Engineer: The target is a bacterial nickel superoxide dismutase: MLHKLIDWYDKTVGVEPVSAHCDIPCKIYDPSAAQIAALSVLRFMDLIADVEKKGNLSVADQAELVRLTLQKEEHAEIAKHEIRVIWGDYIKQPHIDKYPDVHSLAHSIMMAGSACKQGLDRANGEKLLKLINEFAELFWATKDVSTFTATSPYPPNETVVYPKLN

The starting nanobody, numbered sequentially like the target, is: QVQLVESGGGLVQPGRSLRLSCAASGYDIDISRSAWYRQAPGKQRELVASITVDGITYYADSVKGRFTISRDNGKNTVYLQMNSLKPEDTAVYYCNVGYPSYWGQGTQVTVSS

Computed backbone of the complex, before any changes:
């Protein structure tokens, strides 16, 4: 009896996770998640550089570098993922008819995100953020929303594209 | 005020080249996407080429390998080098900067024998 209850629970609770094919979509798409992830990549690159400046790194410093590097790579992947969601699920043929360059832009973001995973060069993070900002402008243009730029009010204090809502 | 002034259009024979220029004033072209669109008589305006802030380019299939978009940020100018021109390239060419911000008035390109 107990074995069958455990087996039933495992089969019931073990339902495969619903992946990215929600047929009744939340219809909530916002490039800000990708922008925040790209800012985080730059922030982690800066923190890694700060640890490198110490020289003669302790075991604790080396453990910190590993942790920061894993976080940088995770956030680079988040940035890529969030763009793929908008590009794959929100961008439809009428948008593509107006902006057929959306595909090359999305692909450039994938390459820049991969470069950020594979190395520590801050220029790669700056490129990633710039391209994601251009994707954000495109996204808001598809909604007839104007944009502006401003310095984000937190580290790494980079230029970010924001929608003019109202 | 933002102004985009296209120049370099004209009548040319098939197989020849033209270089279009788009001089911007009141707007810094290095902060956003730059693009060239064209509109042939009786057709909808279509994207020909674009360049991102970081220099990544796109070309329509009909012009790939023949046309090159570039910009000179120091001169605040966007260019379209058009090689191996065909009669099908006959159109008014428009400079566009930003998504979907500013447009020039266009320059005529006519390719005929």
């Amino acid at each position: 009896m107990l074995h069958k209850l455990i087996d039933w629970y495992d089969k019931t609770v073990g339902v495969e996770p619903v992946s990215a094919h929600c047929d009744i979509p939340c219809k909530i798409y916002d490039p800000s998640a990708a922008q925040i992830a790209a800012l985080s990549v730059l922030r982690f690159m800066d923190l890694i550089a700060d640890v490198e400046k110490k020289g003669n790194l302790s075991v604790a410093d080396q453990a910190e570098l590993v942790r920061l590097t894993l976080q940088k790579e995770e956030h680079a992947e988040i940035a890529k993922h969030e763009i793929r969601v908008i590009w794959g699920d929100y961008i439809k043929q009428p948008h593509i008819d107006k902006y057929p360059d959306v595909h090359s832009l999305a692909h450039s973001i994938m390459m820049a995100g991969s470069a950020c995973k594979q190395g520590l060069d801050r220029a790669n993070g700056e490129k990633l953020l710039k391209l994601i900002n251009e994707f954000a402008e495109l996204f808001w243009a598809t909604k007839d929303v104007s944009t502006f730029t401003a310095t984000s009010p937190y580290p790494p204090n980079e230029t970010v594209v924001y929608p003019k809502l109202n | 005020q933002v102004q985009l002034v296209e120049s370099g259009g004209g009548l040319v024979q098939p197989g020849r080249s033209l270089r279009l220029s788009c001089a911007a004033s009141g707007y810094d072209i290095d902060i956003s996407r730059s693009a060239w669109y064209r509109q042939a008589p009786g057709k909808q305006r279509e994207l020909v080429a674009s360049i991102t802030v970081d220099g990544i380019t796109y070309y329509a299939d009909s012009v790939k390998g023949r046309f090159t978009i570039s910009r000179d940020n120091g001169k605040n100018t966007v260019y379209l080098q058009m090689n191996s021109l065909k009669p099908e390239d006959t159109a008014v060419y428009y400079c566009n900067v930003g998504y979907p911000s500013y447009w020039g008035q266009g320059t005529q390109v006519t390719v005929s024998s």

Analyst: All structures and binding outcomes here are predictions from modeled complexes, not measurements.

Engineer: Give me a call on the binder mutations Ser50Asn and Ile56Gln in CDR2: keep, cut, or indifferent?

Analyst: Indifferent; predicted binding is flat, so the start remains the running best. Ser50's hydrogen bond to target Asp101 goes, and neither new residue holds a steady contact. The pose shifts, with binder Tyr27 reaching target Glu137 and binder Asp30 pairing with target Lys130, which may compensate.

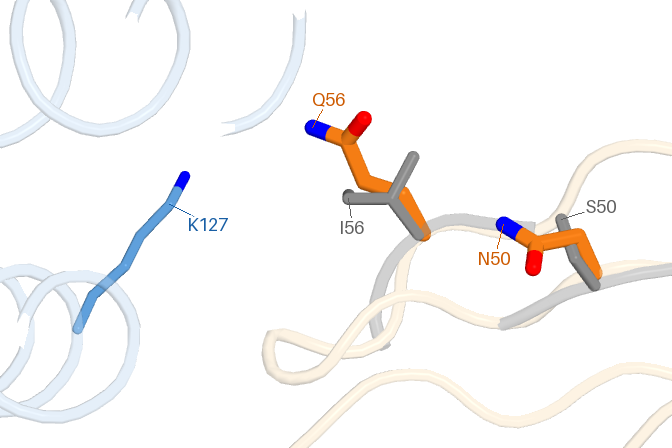
Ser50Asn and Ile56Gln near target Lys127, with the old binder laid onto the new pose, old side chains gray, new ones orange and target residues blue. In every panel, a dashed line is a polar contact in that particular model; the text goes by what most predictions agree on, which may be fewer bonds.

Engineer: Would Val53Tyr with Asp54Trp, also in CDR2, be considered affinity-maturing?

Analyst: No, predicted affinity stays flat, and neither is kept. Tyr53 retains the backbone hydrogen bond to target Glu134 and leans against target Lys130. Trp54 still touches target Lys127 but cannot form the aspartate's salt bridge. Aromatic contact may roughly offset the lost charge pair.

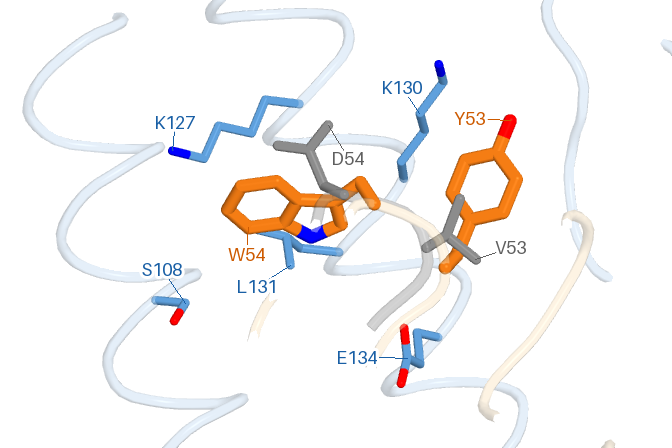
Val53Tyr and Asp54Trp with target Lys127, Lys130 and Glu134.

Engineer: What's your best estimate for Thr52Asn in that loop: does it strengthen, weaken or preserve binding?

Analyst: Strengthens, by this estimate, and it becomes the running best. Thr52 rested against target Leu131 and Glu134, while Asn52 only grazes them and target Leu105 and Ser108. Binder Val53 gains contact with Leu131, so the loop may settle better, but the contacts don't fully explain the gain.

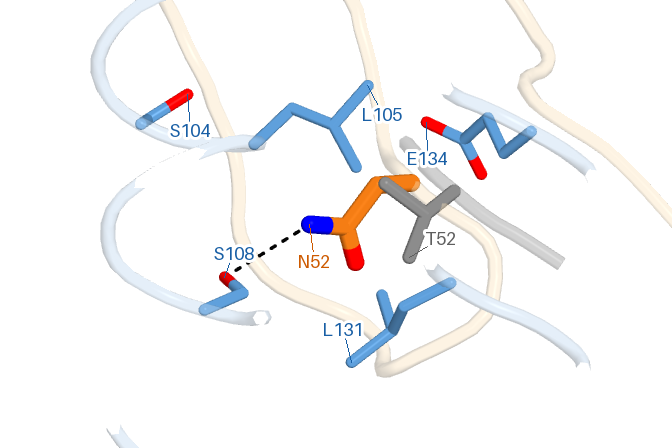
Thr52Asn among target Leu105, Ser108, Leu131 and Glu134.

Engineer: Quick sanity check on Pro100Asn plus Ser101Thr in CDR3: gain, loss, or wash?

Analyst: A predicted gain, and both join the running best. Binder Pro100 only brushed target Ala141, and Ser101 had no stable partner. Asn100 now sits against Ala141 and hydrogen-bonds to the backbone of target Val145, while Thr101 meets target Ser146 and bonds to the Thr147 backbone. Small polar side chains plausibly suit this exposed backbone, though neither mutation can take the credit alone.

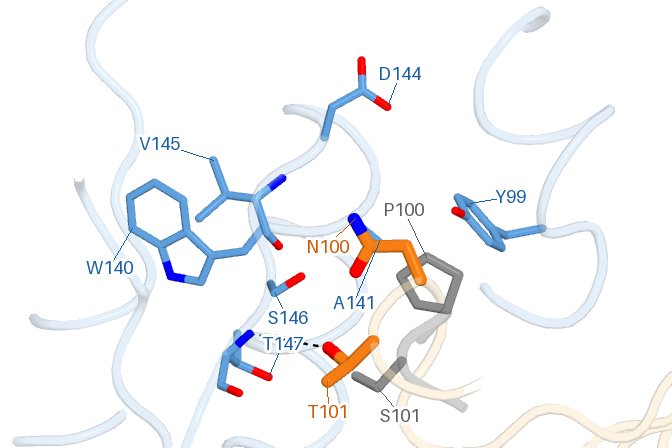
Pro100Asn and Ser101Thr beside target Ala141, Val145, Ser146 and Thr147.

Engineer: Keep, cut, or indifferent on Gly98Arg with Tyr99Asn in CDR3?

Analyst: Cut; predicted binding worsens sharply. Where glycine hardly reached, Arg98 forms a salt bridge with target Glu137 and hydrogen-bonds to target Thr147. But binder Tyr99 lay against the target's Tyr99, Glu134, Glu137, Leu138 and Ala141, and the smaller Asn99 lets go of Ala141 and Glu134, hydrogen bond included. That may outweigh the new salt bridge, though the mutations aren't separated.

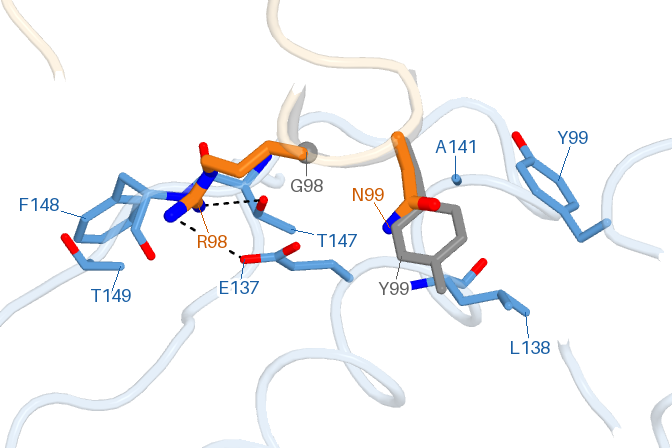
Gly98Arg and Tyr99Asn with target Tyr99, Glu137, Leu138 and Thr147.

Engineer: Does Val53Lys in CDR2, together with Tyr99Asn, mature affinity?

Analyst: No, predicted affinity erodes badly, so both are dropped. Val53 had nestled against target Lys130, Leu131 and Glu134, but this variant has no reliable pose, so its contacts can't be read. Tyr99Asn is common to this step and the previous one, which casts suspicion on it without isolating it.

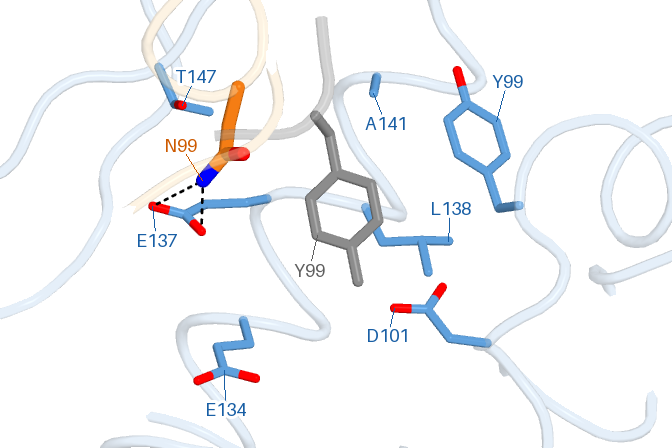
Tyr99Asn amid target Tyr99, Glu134, Glu137, Leu138 and Ala141.

Engineer: And your estimate for Val53Ile alone: stronger, weaker or preserved?

Analyst: Weaker, by this estimate, so valine stays. Ile53 keeps the backbone hydrogen bond to target Glu134 and still touches Lys130 and Leu131, but no longer rests against Glu134. Binder Tyr99 also loses target Ala141. The extra methylene may nudge the fit out of place.

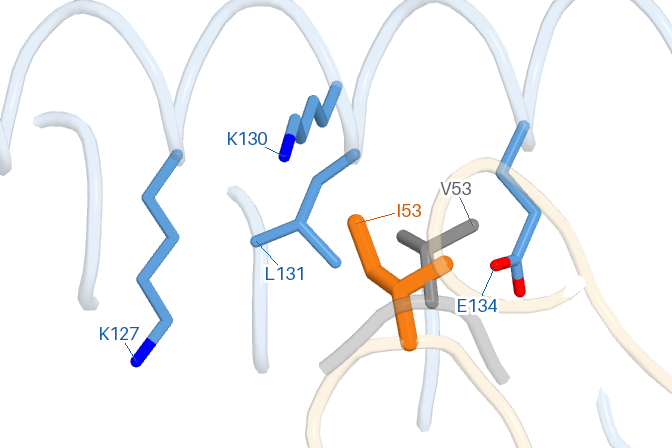
Val53Ile against target Lys130, Leu131 and Glu134.

Engineer: Tyr99Arg in CDR3: gain, loss, or wash?

Analyst: A predicted wash, so tyrosine stays. Arg99 preserves most of the ring's contacts and forms salt bridges with target Asp101 and Glu134. Its long stem and positive tip seem to suit this partly hydrophobic, acid-lined patch. However, binder Ser50 loses its bond to Asp101 and binder Asp54 its salt bridge to target Lys127, perhaps canceling the benefit.

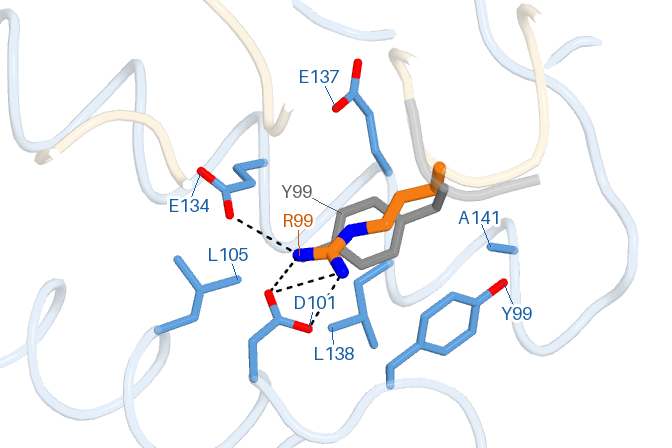
Tyr99Arg with target Tyr99, Asp101, Glu134 and Leu138.

Engineer: What's the call on Val53Glu in CDR2: keep, cut, or indifferent?

Analyst: Cut; modeled binding worsens. Glu53 still touches target Lys130, but gives up valine's contact with Leu131 and its backbone bond to Glu134. Its carboxylate lies close to that of Glu134, so repulsion is a likely cause. Binder Thr101 also slips off target Ser146 and Thr147.

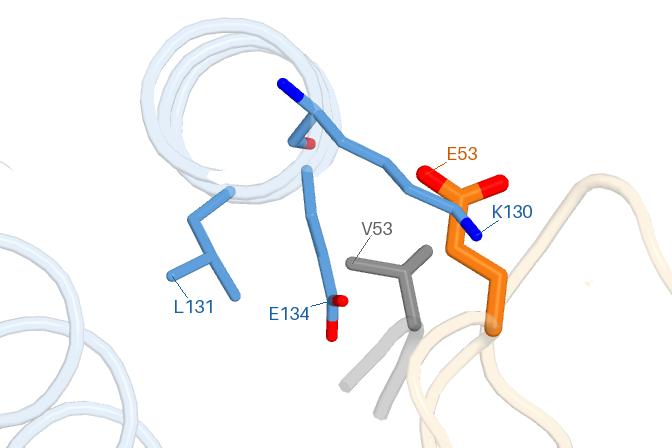
Val53Glu near target Lys130, Leu131 and Glu134.

Engineer: Would Ser32Asn in CDR1 with Tyr99His in CDR3 count as affinity-maturing?

Analyst: No, computed affinity stays flat, and the running best is unchanged. Asn32 loses serine's hydrogen bond to target Glu137, while His99 makes one to that residue. Histidine also covers most of the tyrosine's patch, though not target Ala141. A smaller polar ring appears tolerable, at least in this pairing.

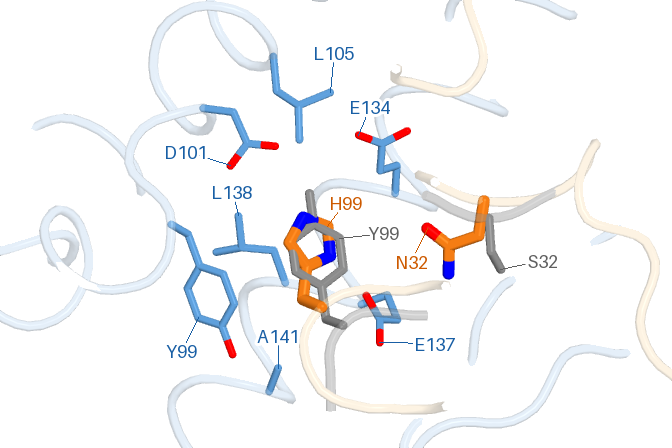
Ser32Asn and Tyr99His with target Tyr99, Glu134, Glu137 and Leu138.

Engineer: Do you expect Gly98Lys in CDR3 to strengthen, weaken or preserve binding?

Analyst: Strengthen, by this prediction, making a new running best. Glycine offered no side chain, whereas binder Lys98 forms a salt bridge with target Glu137 and a hydrogen bond with target Thr147. Binder Ser32 releases Glu137, and binder Asn52 gains a hydrogen bond to target Glu134. Arg98 reached the same partners, which suggests the earlier loss owed more to Tyr99Asn than to the positive charge.

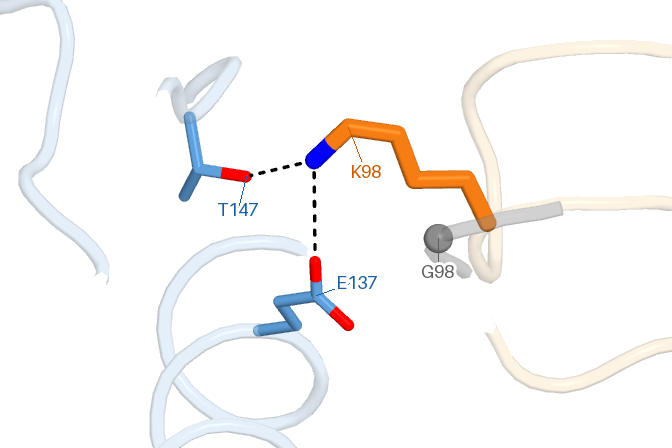
Gly98Lys with target Glu137 and Thr147.

Engineer: Sanity check on Asn52Glu in CDR2: gain, loss, or wash?

Analyst: A predicted loss, so asparagine stays. Glu52 finds hydrogen bonds to target Ser108 and the Leu105 backbone. But it replaces asparagine's hydrogen bond to target Glu134 with a nearby like charge, which probably costs more than those bonds return.

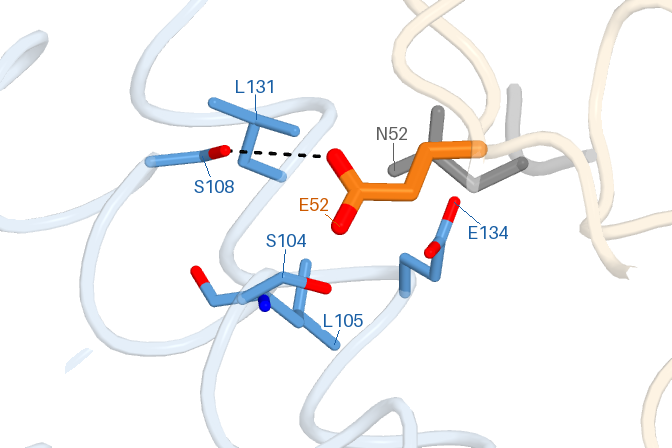
Asn52Glu among target Leu105, Ser108 and Glu134.

Engineer: Your call on Tyr99Asp in CDR3: keep, cut, or indifferent?

Analyst: Cut; predicted binding falls steeply. Asp99 still touches the target's Tyr99, Leu138 and Ala141, and bonds to the Leu138 backbone. However, tyrosine's hydrogen bond to target Glu134 disappears, as does binder Asn52's, and the new carboxylate sits near target Glu137. Since arginine and histidine were tolerated, short reach and negative charge are the likely problems.

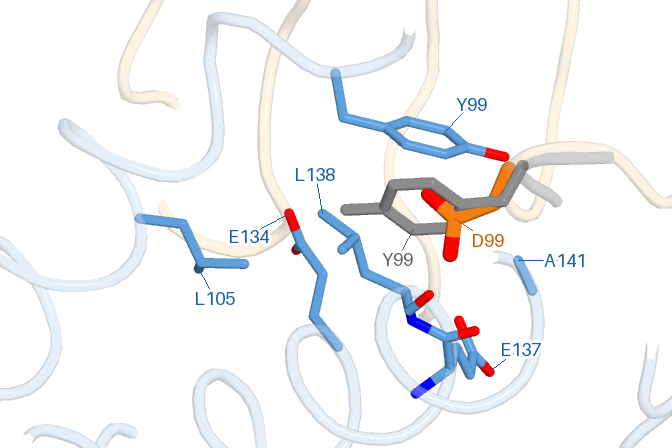
Tyr99Asp with target Tyr99, Glu134, Glu137 and Leu138.

Engineer: Is Arg33His in CDR1 an affinity-maturing change?

Analyst: No, it severely erodes predicted affinity, so arginine stays. The salt bridge to target Asp101 becomes a hydrogen bond from the shorter, mostly neutral histidine, which also touches target Glu134. Binder Leu47 and Ser50 lose Asp101 too, and binder Tyr37 loses the target's Lys98 backbone. The salt bridge seems to anchor this whole side of the interface.

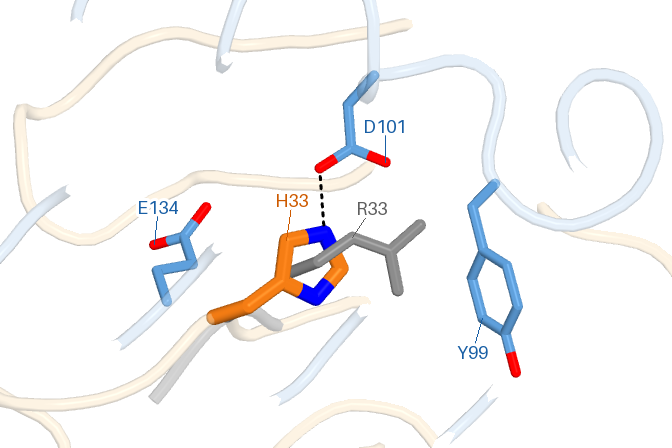
Arg33His with target Tyr99, Asp101 and Glu134.

Engineer: What's your estimate for Asn52Arg with Tyr58Lys in CDR2: strengthen, weaken or preserve?

Analyst: Weaken, by this estimate, so neither is carried forward. Lys58 lies against target Pro100 and Asp101 much as tyrosine did. Arg52 trades the hydrogen bond to target Glu134 for bonds to Ser104 and Ser108 and a salt bridge with Asp101. Binder Arg33 loses its own bridge to Asp101, so the arginines may compete, although Lys58 could share the blame.

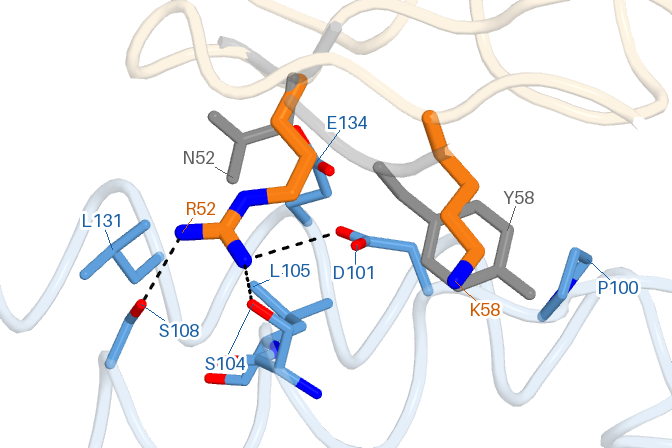
Asn52Arg and Tyr58Lys with target Pro100, Asp101, Ser104 and Ser108.

Engineer: Which design comes out best overall?

Analyst: The one carrying Thr52Asn, Gly98Lys, Pro100Asn and Ser101Thr. It is predicted to bind far better than the start, with a confidently modeled interface. Its sequence is: QVQLVESGGGLVQPGRSLRLSCAASGYDIDISRSAWYRQAPGKQRELVASINVDGITYYADSVKGRFTISRDNGKNTVYLQMNSLKPEDTAVYYCNVKYNTYWGQGTQVTVSS

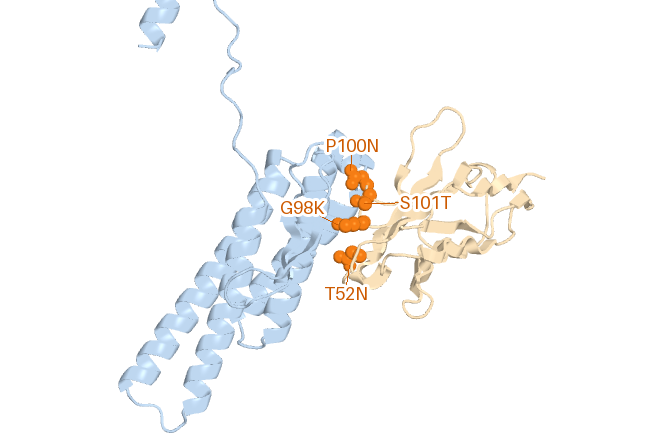
The whole final complex, with the target pale blue, the binder pale orange and side chains that differ from the start as orange spheres.

Engineer: So what does this target want from a binder?

Analyst: The predictions favor well-placed positive charges facing its acidic residues: binder Arg33 for target Asp101, and binder Lys98 for target Glu137. Binder position 99 suits a side chain that covers the patch around target Tyr99 and Leu138 while bonding to a neighboring acid. Tyrosine does that, with arginine comparable, and histidine too when paired with Asn32.

In CDR2, they favor neutral Asn52 and compact Val53 against target Glu134. Binder Asp54 pairs with target Lys127 and Lys130, though it looks replaceable, and binder Leu47 and Tyr58 cover target Pro100 and Asp101. The small polar CDR3 pair Asn100 and Thr101 is favored together, although only Asn100 keeps a clear contact in the final model, with target Ala141.

They argue against acidic side chains at binder positions 52, 53 and 99, against isoleucine at 53, and probably against asparagine at 99. They also disfavor disturbing Arg33's salt bridge, even in exchange for new hydrogen bonds.